# Antibody side chains at the surface of a Gemella protein domain

A phenylalanine on a strand of the target, ringed by heavy-chain side chains, marks this site on the putative Se/S carrier protein-like domain-containing protein from Gemella. The binder is an antibody Fv. Structures and outcomes alike are computed rather than measured, with each effect judged by comparing predicted interfaces.

Target sequence: MVEEGLVVFNSTHDSIKADNICLEREMGASLIPTHPSIGVGCGFMLKTAWDNFDNVVKMLENEKIEYRGLYYSRKAGIRRIITELKDYKLK

Starting Fv: VH: EVQLVQSGAEVKKPGASVKVSCKASGYTDTSDAVHWVRQAPGQGLEWIGYILPEISRPTYRRKFQGRVTMTADTSTSTVYMELSSLRSEDTAVYYCARSDYGYLNFFILPYWGQGTLVTVSS VL: DVQVTQSPSSLSASVGDRVTITCRSSQSLSSIDPDNDLSWYLHKPGKAPQLLIYEVSDRASGVPDRFSGSGSGTDFTLTISSLQPEDFATYYCQQSGYRSTTFGQGTKVEIK

Folding the sequences together gives this model.
Amino acid sequence: MVEEGLVVFNSTHDSIKADNICLEREMGASLIPTHPSIGVGCGFMLKTAWDNFDNVVKMLENEKIEYRGLYYSRKAGIRRIITELKDYKLK
Amino acid sequence: EVQLVQSGAEVKKPGASVKVSCKASGYTDTSDAVHWVRQAPGQGLEWIGYILPEISRPTYRRKFQGRVTMTADTSTSTVYMELSSLRSEDTAVYYCARSDYGYLNFFILPYWGQGTLVTVSS
Amino acid sequence: DVQVTQSPSSLSASVGDRVTITCRSSQSLSSIDPDNDLSWYLHKPGKAPQLLIYEVSDRASGVPDRFSGSGSGTDFTLTISSLQPEDFATYYCQQSGYRSTTFGQGTKVEIK
């Protein structure tokens, strides 16, 4: 139904820091457990709607919060398709 | 199979606090959110908040901010909800509920505890 | 705050009837928030609530085909195509949003 952007982190500290900023600034993103199909990172990721993803990644860059990877997610029938975004470019 | 077992019924006086426990058993992903939902007599379901147990990170409904505290003990797979400054309006059955890992929406609640009746009377 | 209103508050129906319950939210599901979703639960006295429908129309595991969900924007429906004796319950819609959720006030379905 909804296309989503996901940010995976190497450290729990960075994931919580990012989540706090998203909460304080009401950025429409929240911290969730890392999706099982990803299998890497600190066990938590940020989730946001795809249309908001650029804003979230831009915030992470501006705040100098390191992340491990960026992902795109959408539902395809009864399963989710999650694709790593290896060359994501800010607009 | 996931089971959520809650502590027993409580009777409290106005102004007191109550702490309800919710223990998970069976196979579970300990990082999934645990929610608390209550139902007062003759009323519908009311969401209180959730906690991410592995990092002890709660989020509360604004109405309960300042009166509710959620904590977790991952060594015993148990989550707690404490509600302070109790009033008669807080008389309700309190449920814990758990999201399922693999969903990207924390608010999808397939697993529920049996409920804990909290009665607040003078 | 999101407000969620169900209609009707209660209804009586016979076994085999088609039952429709509506849910109206003050906030559209077309928001930017990926947690913005509409789900349905069944609740019987003395039992825990049971998830029926999530993501507007997806049936939870083990939920019979007679239950279906539909809708968009602010208006949603739960349909029971052929009411069974075990379907006597109160039904709740739930709208989630940014870091919070709200249940509707409930619809009591009485058989007969």

Numbering is sequential along each chain. Binder positions are labelled heavy-chain or light-chain, and the residues they contact, such as that phenylalanine, F44, are the target's. Each variant is made from, and compared with, the best design so far, called the baseline.

## 1. Light-chain 34 and 99

With P to Y at light-chain position 34 and R to W at light-chain position 99, predicted binding is far weaker. The CDR-L1 proline originally rests against E4, K47, T48 and A49, while the CDR-L3 arginine forms a salt bridge with D19 and hydrogen-bonds to the D19 and A29 backbones. Tryptophan lacks that charge, but the variant cannot be placed reliably, so its contacts are unknown.

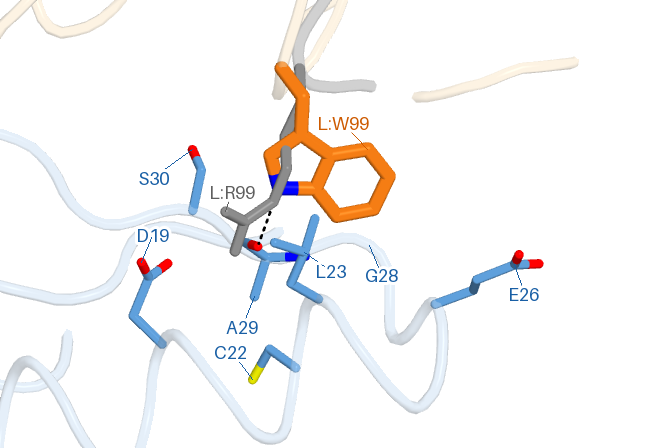
Light-chain R to W at position 99, with the old side chain gray, the new one orange, and target residues including D19 and A29 blue. The close-ups each come from a single predicted structure, whose polar contacts are dashed; a bond that most other predictions lack is treated as absent in the text.

## 2. Heavy-chain 31, light-chain 99

Pairing S to T at heavy-chain position 31 with R to G at light-chain position 99 makes predicted binding much weaker. The baseline's CDR-H1 serine touches P33 and F44. No dependable arrangement emerges, but threonine adds only a methyl group, so deleting the arginine side chain seems the likelier cause.

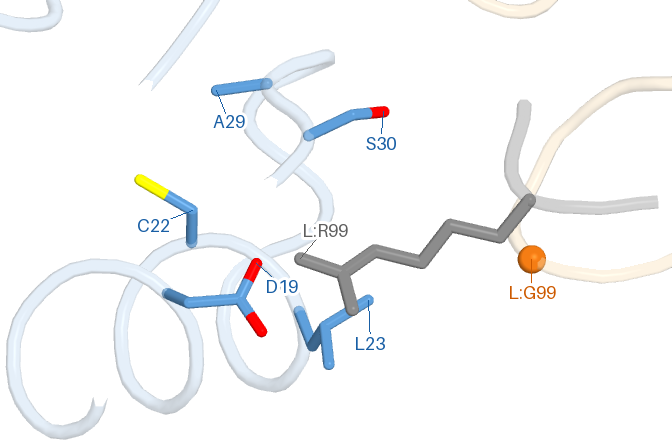
Light-chain R to G at position 99, near target D19, L23 and S30.

## 3. Light-chain 35 and 98

D to S at light-chain position 35 and Y to R at light-chain position 98 leave predicted binding about the same. Serine gives up the aspartate's K47 salt bridge and S30 hydrogen bond. Arginine keeps the tyrosine's contact with G28, loses its bond to C22, and bonds to S30 through its own backbone. The lost interactions appear dispensable or compensated.

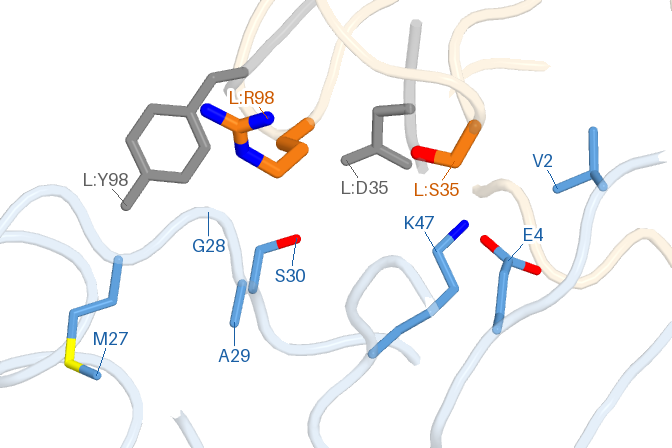
Light-chain D to S at position 35 and Y to R at 98, with target G28, S30 and K47.

## 4. Heavy-chain 31 and 52

After S to G at heavy-chain position 31 and L to A at heavy-chain position 52, predicted binding is far weaker. The serine and the CDR-H2 leucine both lie against F44. Shortening them plausibly uncovers its ring, although the variant's placement is uncertain.

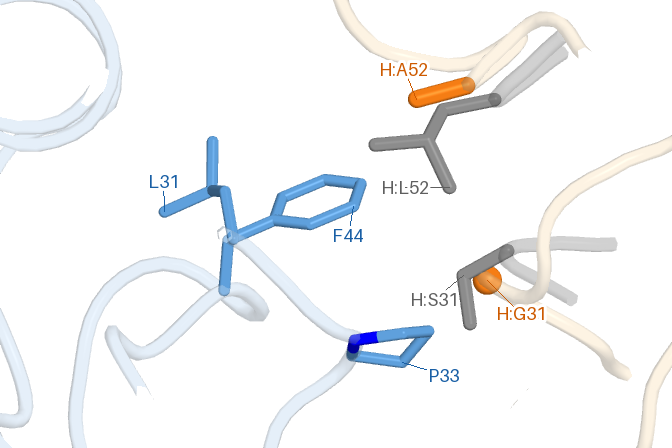
Heavy-chain S to G at position 31 and L to A at 52, beside target P33 and F44.

## 5. Heavy-chain 52 and 104

This variant combines L to T at heavy-chain position 52 with L to K at heavy-chain position 104, and predicted binding is much weaker. The first leucine meets F44; the second, in CDR-H3, meets H35 and R80. No trustworthy complex results, but reduced packing on F44 or a positive charge near target K47 and R80 could be responsible.

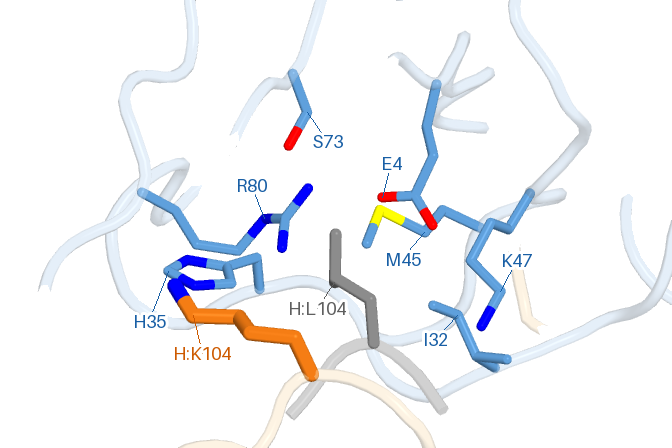
Heavy-chain L to K at position 104, overlaid on the baseline's pose, with target H35, K47 and R80.

## 6. Heavy-chain 106, light-chain 98

F to Y at heavy-chain position 106, with Y to E at light-chain position 98, leaves predicted binding essentially unchanged. The new tyrosine retains packing against I32 and P33 and adds a hydrogen bond to the P33 backbone. Glutamate still meets G28 and A29, and bonds to A29 and S30 instead of C22. The new bonds may merely repay the cost of displacing water.

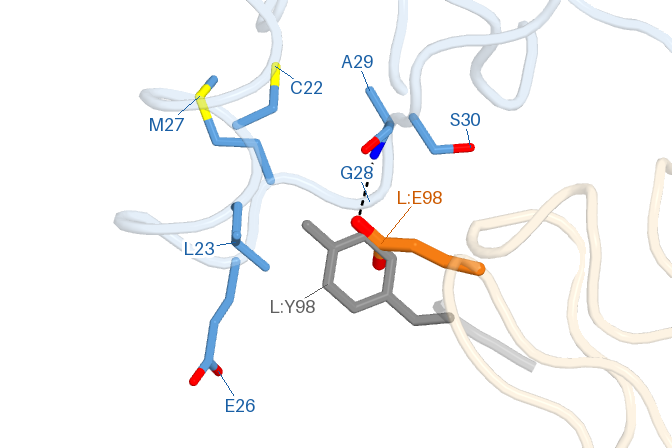
Light-chain Y to E at position 98, alongside target G28, A29 and S30.

## 7. Heavy-chain 57, light-chain 99

R to Y at heavy-chain position 57 and R to N at light-chain position 99 give far weaker predicted binding. Both arginines pair with D19 on the target's helix, and neither replacement is charged. The new geometry is unresolved, but every variant lacking light-chain R99 has fared similarly, suggesting that this residue matters.

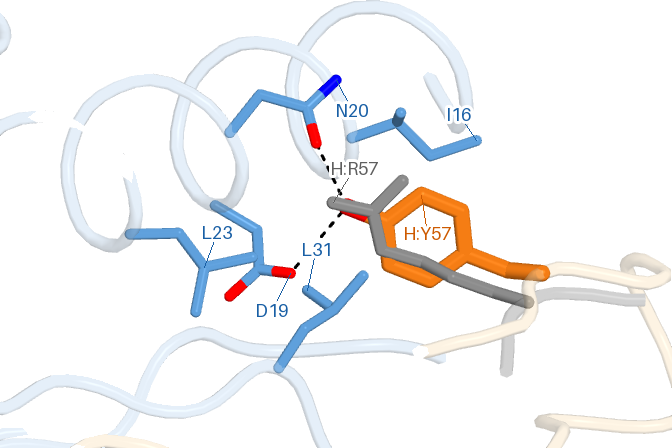
Heavy-chain R to Y at position 57, with target I16, D19 and N20.

## 8. Heavy-chain 55, light-chain 58

With I to V at heavy-chain position 55 and D to S at light-chain position 58, predicted binding is weaker. Valine still touches I16 and F44 but offers less nonpolar surface. In CDR-L2, serine only grazes K75, where aspartate forms a salt bridge. Either loss could contribute.

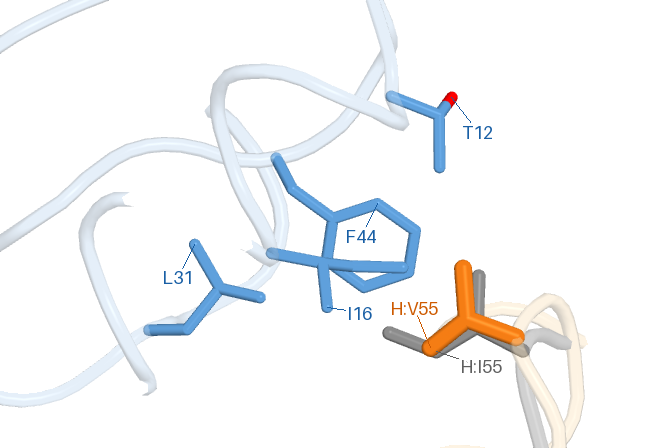
Heavy-chain I to V at position 55, near target I16 and F44.

## 9. Heavy-chain 57, light-chain 98

R to G at heavy-chain position 57 and Y to L at light-chain position 98 make little difference to predicted binding. Glycine loses the D19 salt bridge and N20 hydrogen bond, while leucine covers G28 and A29, as tyrosine does, plus S30. Unless leucine compensates, this arginine seems less important than light-chain R99. The starting Fv remains the baseline.

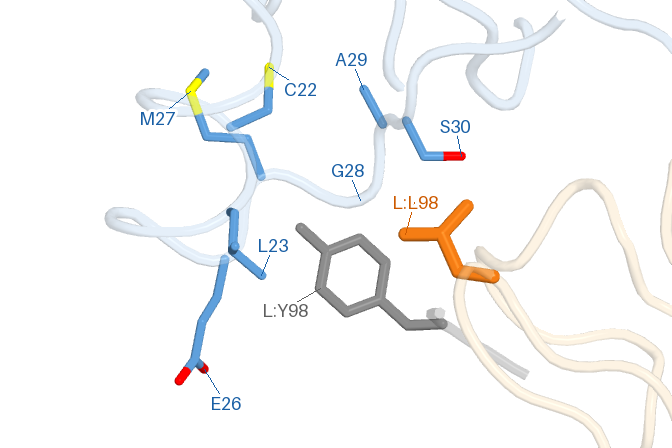
Light-chain Y to L at position 98, beside target G28, A29 and S30.

## 10. Heavy-chain 101, light-chain 32

Y to R at heavy-chain position 101 and I to N at light-chain position 32 make predicted binding far stronger. Where the CDR-H3 tyrosine touches only P36, arginine also reaches P33 and hydrogen-bonds to the T34 backbone. Light-chain position 32 only skims the target before and after. The contacts point toward the arginine, although neither edit is tested alone. Both enter the baseline.

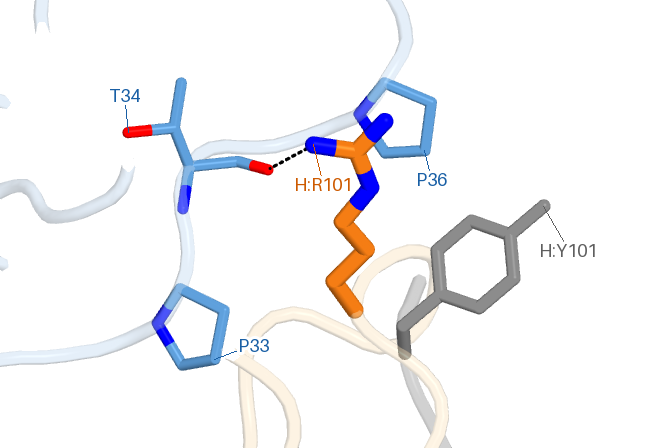
Heavy-chain Y to R at position 101, with target P33, T34 and P36.

## 11. Heavy-chain 31 and 52

After S to T at heavy-chain position 31 and L to F at heavy-chain position 52, predicted binding is stronger. Both positions keep F44; threonine meets G43 in place of P33, which phenylalanine now reaches. Together the larger side chains may enclose F44 more fully, and both are carried forward.

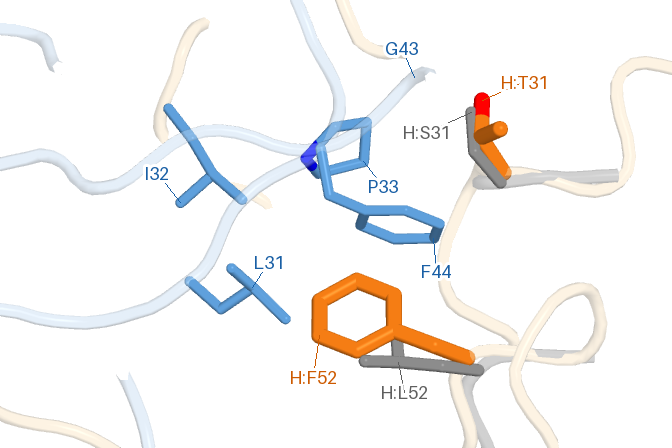
Heavy-chain S to T at position 31 and L to F at 52, near target P33, G43 and F44.

## 12. Heavy-chain 106, light-chain 98

F to V at heavy-chain position 106 and Y to I at light-chain position 98 yield stronger predicted binding. Valine keeps the contact with I32. Isoleucine stays against G28 and A29, and a bond from its backbone to S30 replaces the tyrosine's bond to A29. Compact branched side chains may fit more easily, though such similar contacts explain little. Both edits join the baseline.

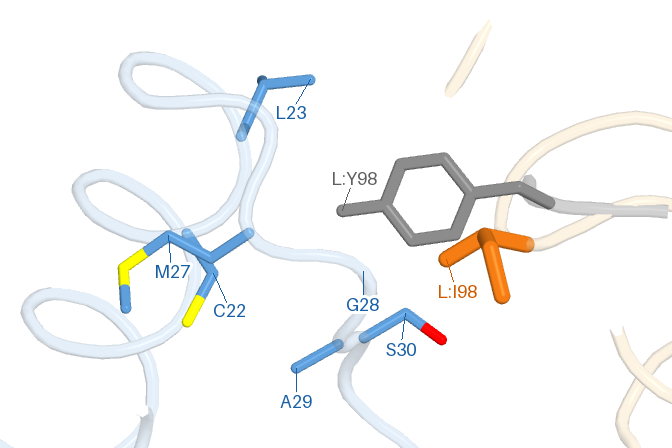
Light-chain Y to I at position 98, with target G28, A29 and S30.

## 13. Heavy-chain 104, light-chain 35

With L to H at heavy-chain position 104 and D to M at light-chain position 35, predicted binding stays about level. Histidine keeps the leucine's contacts, adds L6 and hydrogen-bonds to E4. Methionine reaches A29, K47 and T48, whereas aspartate has no persistent partner in this baseline. The extra contacts bring no evident benefit, and neither edit is kept.

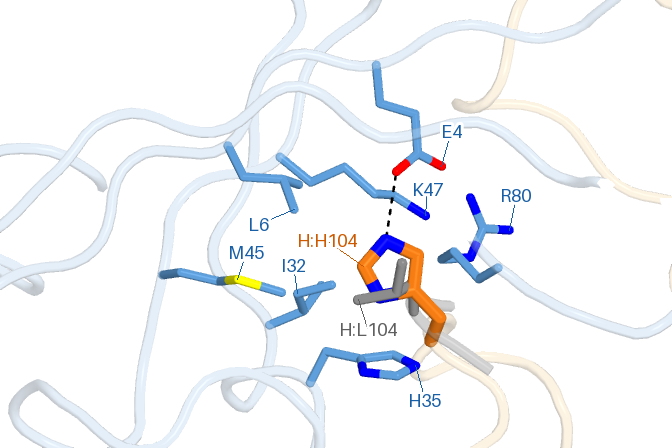
Heavy-chain L to H at position 104, among target E4, L6, I32 and H35.

## 14. Heavy-chain 52, light-chain 33

F to L at heavy-chain position 52 and D to N at light-chain position 33 leave predicted binding much the same. Leucine keeps F44 but loses L31 and P33, while neither light-chain residue engages the target consistently. An aromatic ring therefore seems optional here. The baseline stands.

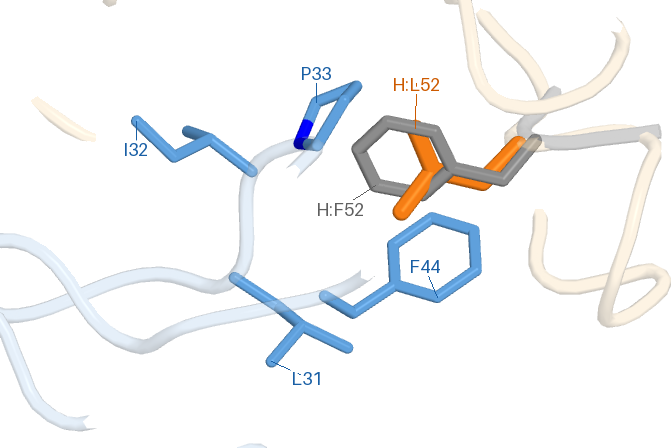
Heavy-chain F to L at position 52, beside target L31, P33 and F44.

## 15. Heavy-chain 55 and 57

I to F at heavy-chain position 55 and R to E at heavy-chain position 57 make predicted binding far weaker. Phenylalanine keeps I16 and F44 but trades T12 for L31. Glutamate loses the arginine's bonds to D19 and N20. Since glycine is tolerated there in variant 9, repulsion from D19, crowding by phenylalanine, or both may explain the result.

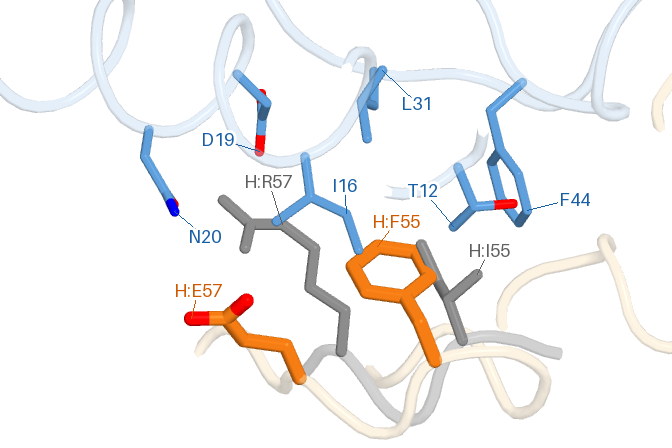
Heavy-chain I to F at position 55 and R to E at 57, with target I16, D19 and F44.

## What the target asks of a binder

Variant 12 is the best overall, with a confidently modelled interface and far stronger predicted binding than the start. It carries heavy-chain T31, F52, R101 and V106, and light-chain N32 and I98.

Final Fv: VH: EVQLVQSGAEVKKPGASVKVSCKASGYTDTTDAVHWVRQAPGQGLEWIGYIFPEISRPTYRRKFQGRVTMTADTSTSTVYMELSSLRSEDTAVYYCARSDRGYLNVFILPYWGQGTLVTVSS VL: DVQVTQSPSSLSASVGDRVTITCRSSQSLSSNDPDNDLSWYLHKPGKAPQLLIYEVSDRASGVPDRFSGSGSGTDFTLTISSLQPEDFATYYCQQSGIRSTTFGQGTKVEIK

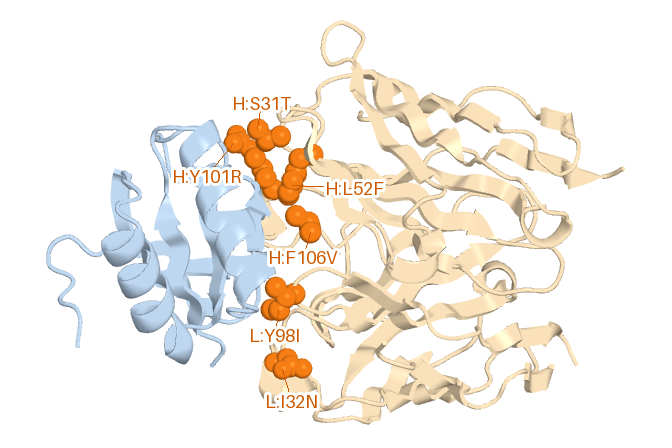
The final complex, with the target pale blue, the binder pale orange, and side chains that differ from the start as orange spheres.

Because the edits come in pairs, individual preferences remain inferences. Around target F44, the predictions favor heavy-chain threonine at 31, phenylalanine or leucine at 52, and isoleucine at 55. Along target I32 to P36, they favor heavy-chain arginine at 101, leucine or histidine at 104, and a compact valine at 106. On the light-chain side, they favor arginine at 99 against target D19 and acidic residues facing target K75. Light-chain position 98 tolerates varied chemistry, with isoleucine in the best design.

The predictions disfavor replacing light-chain R99, shrinking the side chains around target F44, and placing like charges together, as with heavy-chain E57 near target D19 or heavy-chain K104 near target R80.